Researcher: The target is a toprim domain-containing protein from Nostoc: MYLGSIPKRREGWFYFHLGGQPTDPVEKVVLLKSPIDAVSFAMLEYQLRGDVPPNRTLYMALDNPKSLPVEQLQHIPNLQVAFDSDDEGNAAARVVKELLPQSKRLKCKADDWNQQLIDYLKQKKQQLRQEQDLSL

The starting minibinder is: WDFERDLAGLSPRQRVLVLEAALQILELAFKIMDDEGQREMAERLQERLSRRYRAAVAEVEREERRERQ

Co-folded model of the target and the binder:
């Protein structure tokens, strides 16, 4: 089953793809709670890898886990659940795990993906500024 | 989507970092976007994020001026 595009028929969905080509099958899906979390997570992956994902990856923000497109997702082998690490996010991840047993919980080290990205970017900027100062 | 919830609790400097990253990711996503409806939604998001980005930059500049006084 090809899942290159998931129909956007429900309010509260936001998604985008990185990597591959539009005609490629989606090989990885990451679920997040909000659009800002989704772009922050994607930027963190981009920064750590140094490039977009090698294969077509879907980043999808869901504000309600009950709107999960189970039939479209059930054949995705790499399904990551990156909700916040609070009680609400953990409960939502358990719901996804019950519906899609192949899903894998990915917990943020910081309070949320926005903060983890902020921490990473500030550290990287400090390194670059120090290197420029030494080379002048 | 209500971006004030997502951005609440971030300082102006933190908002600059997050919004700059968000705009870069959207630019990368545009390169492989093939759905006109998705593109229109993403363009509206980009416009709203750009306005928030410019506002955050202006706030940082005001804070830096106050800190120098």
């Amino acid at each position: 089953m090809y899942l290159g595009s998931i129909p956007k028929r429900r309010e509260g969905w936001f998604y985008f793809h990185l990597g591959g080509q539009p005609t490629d099958p989606v090989e990885k899906v990451v679920l997040l709670k909000s659009p800002i979390d989704a772009v922050s997570f994607a930027m963190l992956e981009y920064q750590l890898r140094g490039d977009v994902p090698p294969n077509r990856t879907l980043y999808m923000a869901l504000d309600n886990p009950k709107s999960l497109p189970v039939e479209q997702l059930q054949h995705i082998p790499n399904l990551q659940v990156a909700f916040d690490s609070d009680d609400e996010g953990n409960a939502a991840a358990r719901v996804v795990k019950e519906l899609l047993p192949q899903s894998k919980r990915l917990k943020c080290k910081a309070d949320d993906w926005n903060q983890q990205l902020i921490d990473y970017l500030k550290q990287k900027k400090q390194q670059l500024r120090q290197e420029q100062d030494l080379s002048l | 989507w209500d971006f004030e919830r997502d951005l609440a609790g971030l300082s102006p400097r933190q908002r600059v970092l997050v919004l700059e990253a968000a705009l870069q990711i959207l630019e990368l996503a545009f390169k492989i976007m093939d759905d006109e409806g998705q593109r229109e939604m993403a363009e509206r998001l980009q416009e709203r994020l750009s306005r928030r980005y410019r506002a955050a930059v202006a706030e940082v500049e005001r804070e830096e001026r106050r800190e120098r006084q």

Modeller: Every structure and binding effect here is a computed prediction, not a measurement.

Researcher: Is the binder variant p.Leu28Thr/p.Asp34Glu predicted to improve on the starting design?

Modeller: No, it is a large step backward. Originally, binder Leu28 in helix 2 rests against target Tyr46, and the binder's loop residue Asp34 against target Pro22. Threonine offers less nonpolar surface and glutamate pushes the charge outward, but the variant has no reliable pose to show which matters.

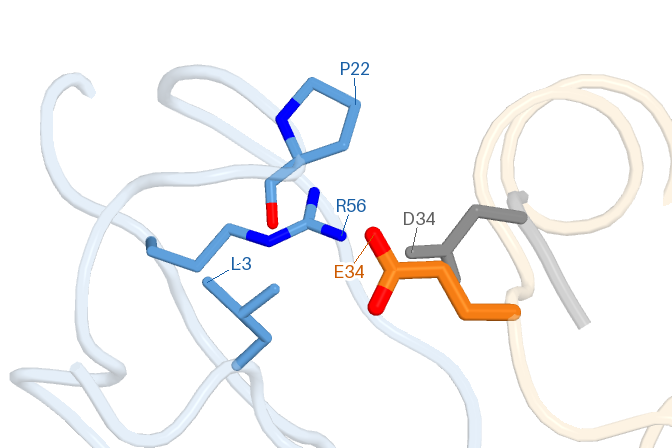
Binder edit p.Asp34Glu, old side chain gray and new orange, with target Leu3, Pro22 and Arg56 in blue. The close-ups each come from a single predicted structure, whose polar contacts are dashed; only those that persist from model to model count as bonds in the text.

Researcher: I need a binder at least as good as the start. Does p.Ile25Leu/p.Gln38Tyr clear that bar?

Modeller: No, it is predicted to fall far short. Binder Ile25 in helix 2 sits among target Phe16, Val39, Ala42 and Met43, while binder Gln38 in helix 3 hydrogen-bonds to the backbone of target Tyr15. Different branching and a bulky ring might disrupt these fits, though the variant cannot be placed with confidence.

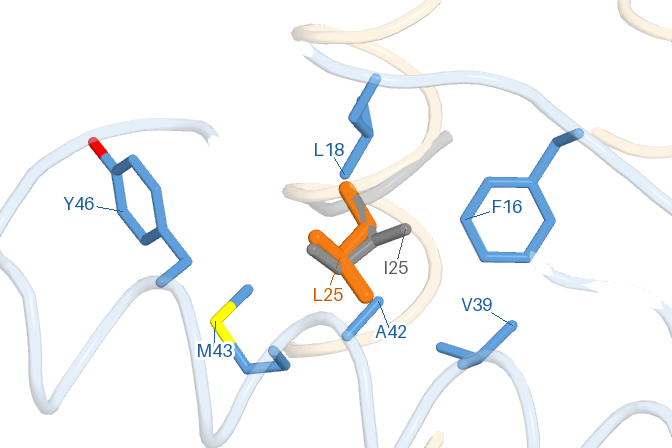
Binder edit p.Ile25Leu with target Phe16, Val39, Ala42 and Met43.

Researcher: Is predicted binding worse or better with p.Leu10Glu/p.Ala22Glu?

Modeller: Worse, and the binder sits differently. Its loop residue Leu10 covers target Ile118, whereas Glu10 finds no lasting partner. In helix 2, binder position 22 trades target Val39 for Ile36. Carboxylates probably suit these nonpolar neighbours poorly.

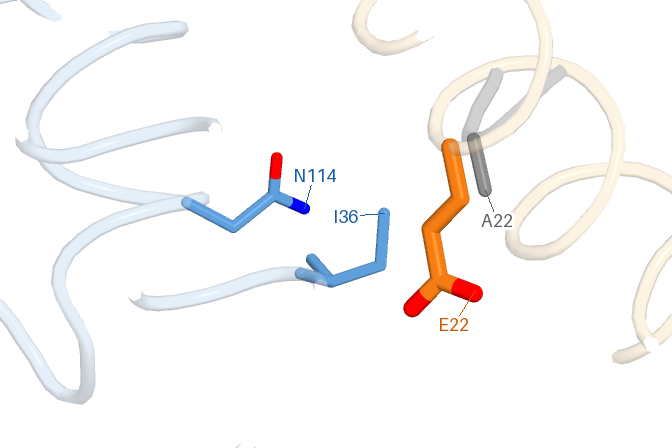
Binder edit p.Ala22Glu near target Ile36 and Asn114, with the old binder overlaid on the new pose.

Researcher: Gain, loss or no change from p.Arg13Glu/p.Gln14Glu?

Modeller: A predicted gain, so both edits carry forward in the best design so far. Early in helix 2, binder Glu14 keeps glutamine's contact with target Ile118 and adds a salt bridge to Lys122. Binder Glu13 grazes target Lys125, where arginine has no steady partner, and binder Ala22 loosens from target Val39. The acids plausibly complement the two lysines, although their contributions cannot be separated.

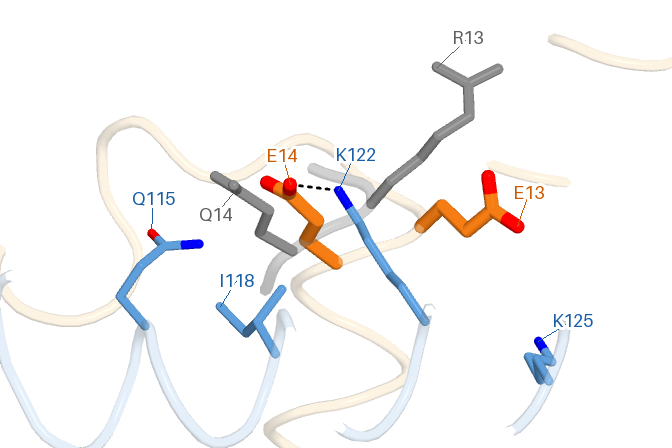
Binder edits p.Arg13Glu/p.Gln14Glu with target Gln115, Ile118, Lys122 and Lys125.

Researcher: Will the target be bound less tightly after p.Leu17Ala/p.Ile25Val?

Modeller: Yes, less tightly in the prediction. Binder Leu17 in helix 2 leans on target Leu121, which alanine scarcely reaches. Binder Val25 keeps isoleucine's partners but may fill the space less well. Binder Ala22 regains target Val39 and binder Asp6 hydrogen-bonds to target Ser34, apparently without compensating.

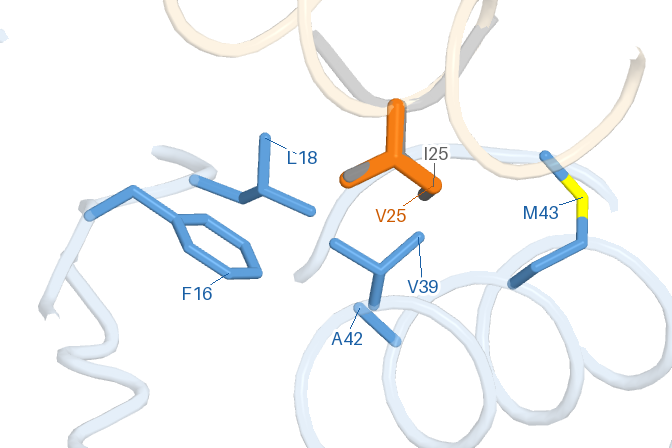
Binder edit p.Ile25Val with target Phe16, Val39, Ala42 and Met43.

Researcher: Might p.Asp6Asn/p.Leu28His be expected to bind more poorly?

Modeller: Yes, poorer binding is expected. Binder position 6 in helix 1 still meets target Ile36, and binder position 28 still meets target Tyr46 and Val52, so the contacts leave this unexplained. Histidine may be too polar for that patch, or the lost charge may matter.

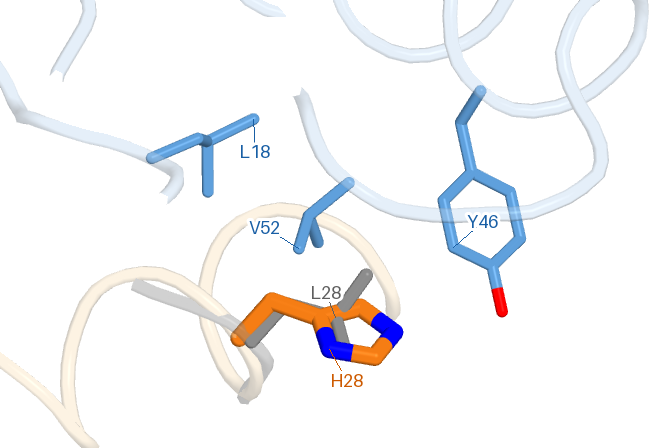
Binder edit p.Leu28His with target Leu18, Tyr46 and Val52.

Researcher: Is p.Glu14Asp/p.Ala29Lys predicted to improve on the best design so far?

Modeller: No, it is a step backward. Binder Asp14 retains target Ile118 and the salt bridge to Lys122, but no longer packs against that lysine. In helix 2, binder Lys29 touches target Phe16 as alanine does. Its bulk may disturb its neighbours: binder Ile25 loses target Val39, binder Ile32 loses target His17, and binder Gln38 loses its hydrogen bond to target Tyr15.

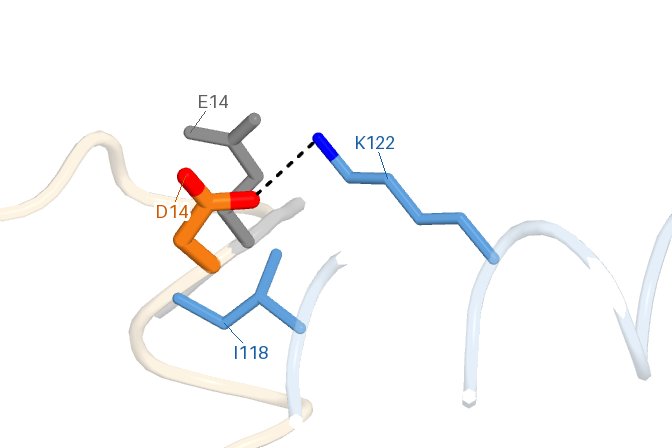
Binder edit p.Glu14Asp with target Ile118 and Lys122.

Researcher: Does p.Leu28Phe/p.Ala29Asp at least match the best design so far?

Modeller: No, it is predicted to fall short despite new contacts. Binder Phe28 adds target Leu18 to Tyr46 and Val52, and binder Asp29 stays on target Phe16 while hydrogen-bonding to the His17 backbone. However, binder Gln38 again loses its bond to target Tyr15. Both larger, charged replacements for binder Ala29 accompany that loss, suggesting that alanine fits better.

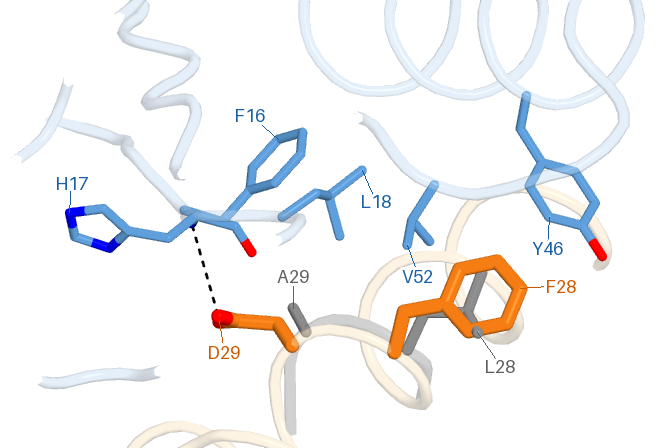
Binder edits p.Leu28Phe/p.Ala29Asp with target Phe16, His17, Leu18, Tyr46 and Val52.

Researcher: Is binding worse or better with p.Glu14Ser/p.Leu17Phe?

Modeller: Far worse, as modelled. Binder Phe17 spreads beyond target Leu121 to Ile118, Lys122 and Lys125. Binder Ser14 keeps target Ile118 but gives up both packing and charge pairing with Lys122. The wider aromatic contact seemingly cannot replace the salt bridge, and the ring could carry its own cost.

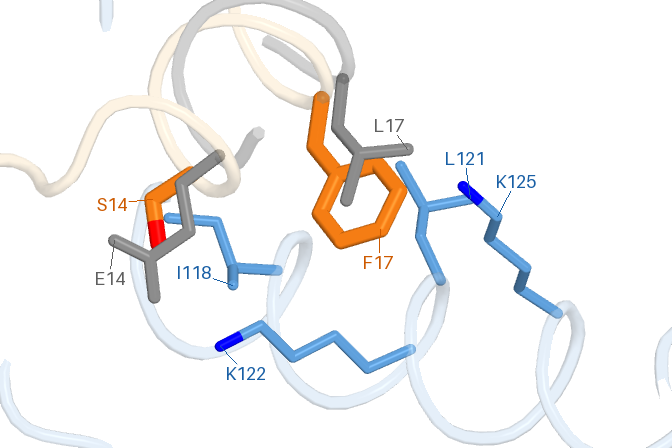
Binder edits p.Glu14Ser/p.Leu17Phe with target Ile118, Leu121, Lys122 and Lys125.

Researcher: Gain, loss or no change from p.Trp1Asn/p.Leu17Tyr?

Modeller: Essentially no predicted change, and neither edit is kept. The binder's terminal Trp1 lies against target Pro35 and Ile36, while Asn1 makes no lasting contact, and binder Asp2 now approaches the like-charged target Asp63. Binder Tyr17 keeps target Leu121 and adds Lys122. These effects may cancel, or each may be small.

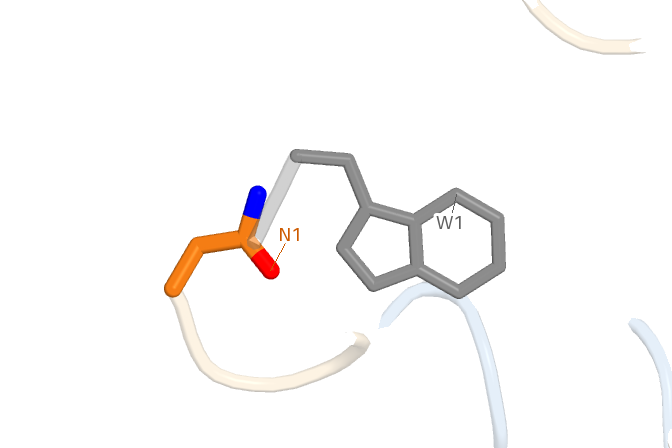
Binder edit p.Trp1Asn, with the old binder overlaid on the new pose.

Researcher: Will the target be held less tightly after p.Ile32Gln/p.Asp35Ser?

Modeller: Yes, weaker binding is predicted. Late in helix 2, binder Gln32 keeps target His17 and Leu18 and hydrogen-bonds to the Gly19 backbone, but loses isoleucine's contact with Pro22. In the binder's following loop, Ser35 forfeits aspartate's salt bridge to target Lys8. Lost packing and lost charge pairing could both contribute.

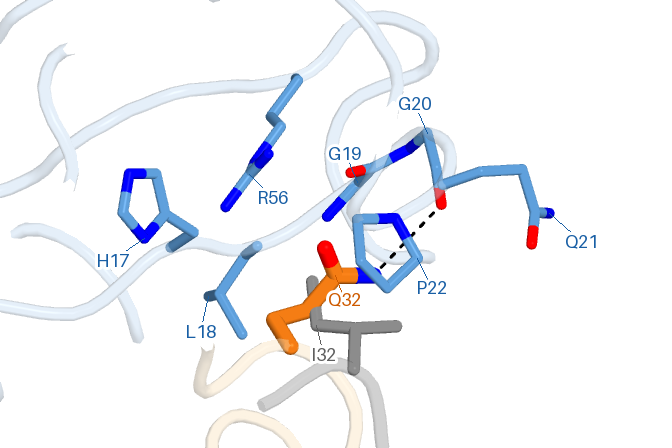
Binder edit p.Ile32Gln with target His17, Leu18, Gly19 and Pro22.

Researcher: Might p.Asp35Glu/p.Leu45Ile bind more poorly?

Modeller: Yes, it is expected to. Binder Glu35 keeps the charge but not the salt bridge, merely brushing target Lys8 and nearby residues, which suggests that length matters too. In helix 3, binder Ile45 meets target Phe14 as leucine does, though its branching may also cost something.

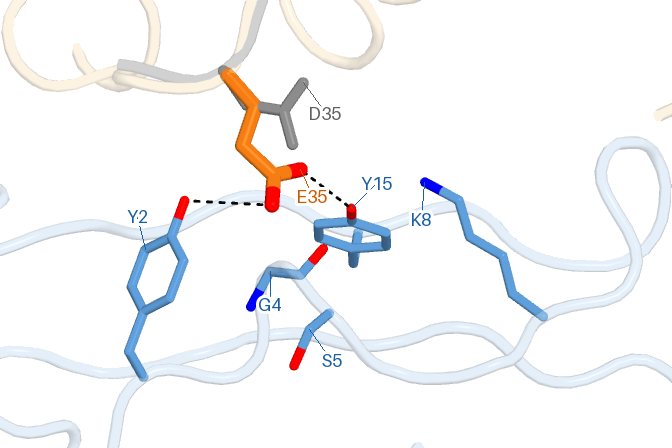
Binder edit p.Asp35Glu with target Tyr2, Gly4, Ser5, Lys8 and Tyr15.

Researcher: Is p.Asp35Ala/p.Leu45Tyr predicted to be an improvement?

Modeller: No, a setback. Binder Tyr45 stays against target Phe14, while binder Ala35 cannot pair with target Lys8. Serine, glutamate and alanine all lose that bridge in poorer designs, which points toward aspartate, although each comes with a second edit.

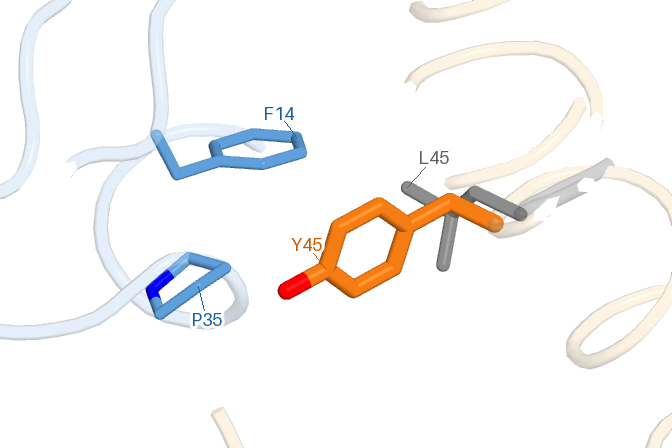
Binder edit p.Leu45Tyr with target Phe14 and Pro35.

Researcher: Does p.Leu10Ile/p.Gln24Pro clear the bar set by the best design so far?

Modeller: No, the prediction puts it far below. Binder Ile10 preserves the contact with target Ile118, but binder Pro24 hardly reaches glutamine's partner, target Met43. Proline lacks a backbone amide hydrogen and may distort the middle of helix 2. Consistent with that, binder Ile25 picks up target Leu18 and Tyr46 while binder Leu28 loses target Val52.

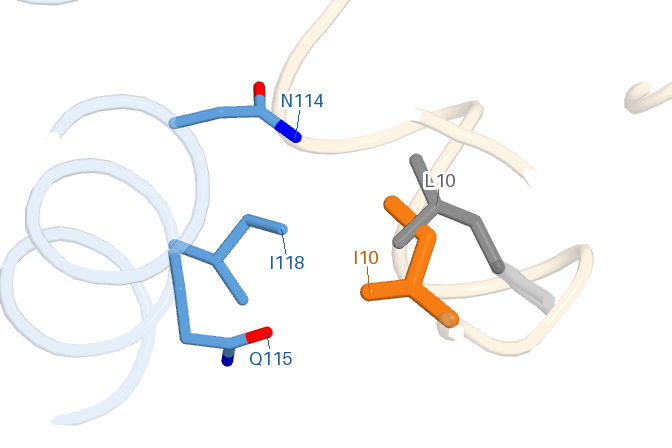
Binder edit p.Leu10Ile with target Asn114, Gln115 and Ile118.

Researcher: Is binding worse or better with p.Leu10Arg/p.Leu45Phe?

Modeller: Neither; it is predicted to be about the same, so the edits are dropped. Binder Arg10 still covers target Ile118 and adds a salt bridge to Asp112 and hydrogen bonds to Asn114 and Gln115. Binder Phe45 remains on target Phe14. The new polar bonds may only repay the cost of shedding water, or the ring may offset them.

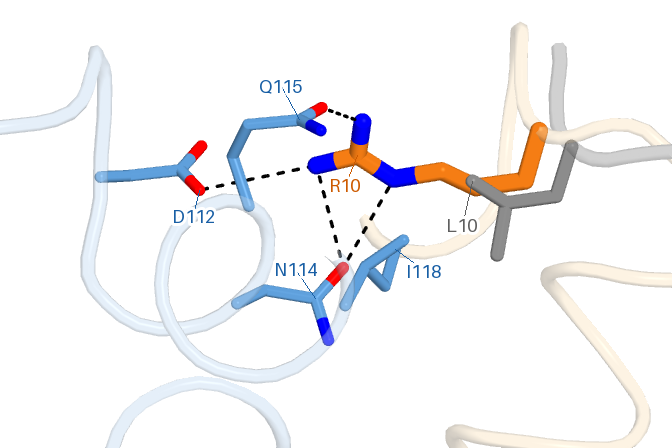
Binder edit p.Leu10Arg with target Asp112, Asn114, Gln115 and Ile118.

Researcher: Gain, loss or no change from p.Leu17Val/p.Ala22Val?

Modeller: A large predicted loss, which the contacts do not explain. Binder Val17 retains target Leu121, and binder Val22 settles against target Val39, which alanine only skims. Valine favors helices less than either original residue, so the pair may destabilize helix 2.

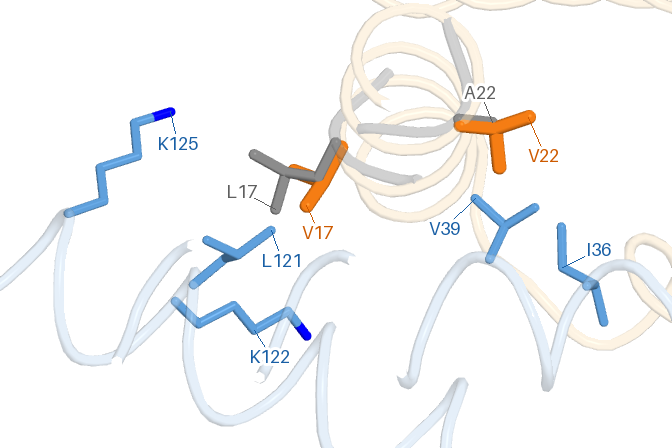
Binder edits p.Leu17Val/p.Ala22Val with target Ile36, Val39 and Leu121.

Researcher: Will the target be bound less tightly after p.Ala21Gly/p.Ala22His?

Modeller: No, more tightly by prediction, and both edits are kept. Where alanine just reaches target Val39, binder His22 nestles against target Ile36, Val39 and Ser40 and hydrogen-bonds to Ser40 and Asn114. Binder Gly21 gives up most of alanine's contact with target Met43. Elsewhere, binder Trp1 and Asp6 gain hydrogen bonds to target Lys33 and Asn114 respectively, while binder Leu17 leaves target Leu121. A ring with polar nitrogens plausibly suits this mixed surface, but this step does not separate its effect from glycine's.

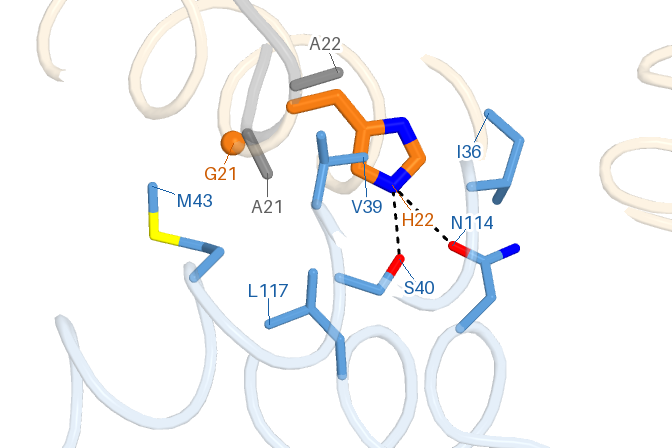
Binder edits p.Ala21Gly/p.Ala22His with target Ile36, Val39, Ser40, Met43 and Asn114.

Researcher: Which design is best overall?

Modeller: The one carrying p.Arg13Glu/p.Gln14Glu/p.Ala21Gly/p.Ala22His, predicted to be far better than the start, with a confidently modelled interface: WDFERDLAGLSPEERVLVLEGHLQILELAFKIMDDEGQREMAERLQERLSRRYRAAVAEVEREERRERQ

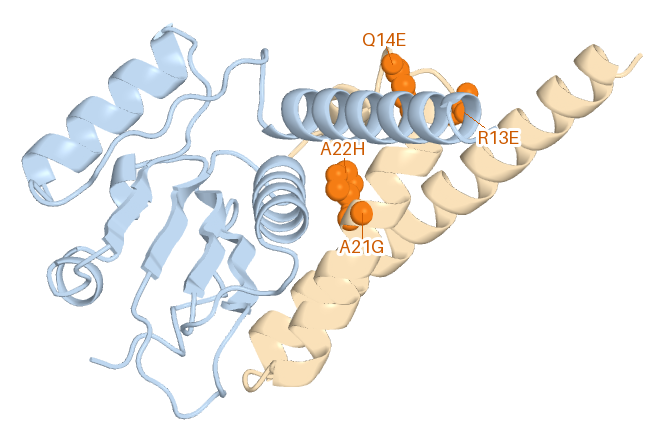
The final complex, target pale blue and binder pale orange, with side chains that differ from the start as orange spheres.

Researcher: What does this target want from a binder?

Modeller: The predictions favor a nonpolar face on binder helix 2: Ile25 amid target Phe16, Val39, Ala42 and Met43, Leu28 on target Tyr46 and Val52, a small Ala29 on target Phe16, and Ile32 by target Pro22. Binder Leu10 and Val18 cover target Ile118, and binder Leu45 covers target Phe14.

Around that face, they favor well-placed polar groups: binder Glu13 and Glu14 pairing with target Lys125 and Lys122, binder Asp35 with target Lys8, and binder Gln38 with the backbone of target Tyr15. Binder His22, alongside Gly21, combines packing with hydrogen bonds to target Ser40 and Asn114.

Because the edits come in pairs, individual preferences remain inferences. On the binder, the predictions argue against proline or added valines in helix 2, polar residues at 28 or 32, charges at 29, glutamates at 10 and 22 together, and replacing Glu14, Ile25 or Asp35. Extra contacts alone do not ensure better predicted binding, especially when an existing salt bridge or hydrogen bond is lost.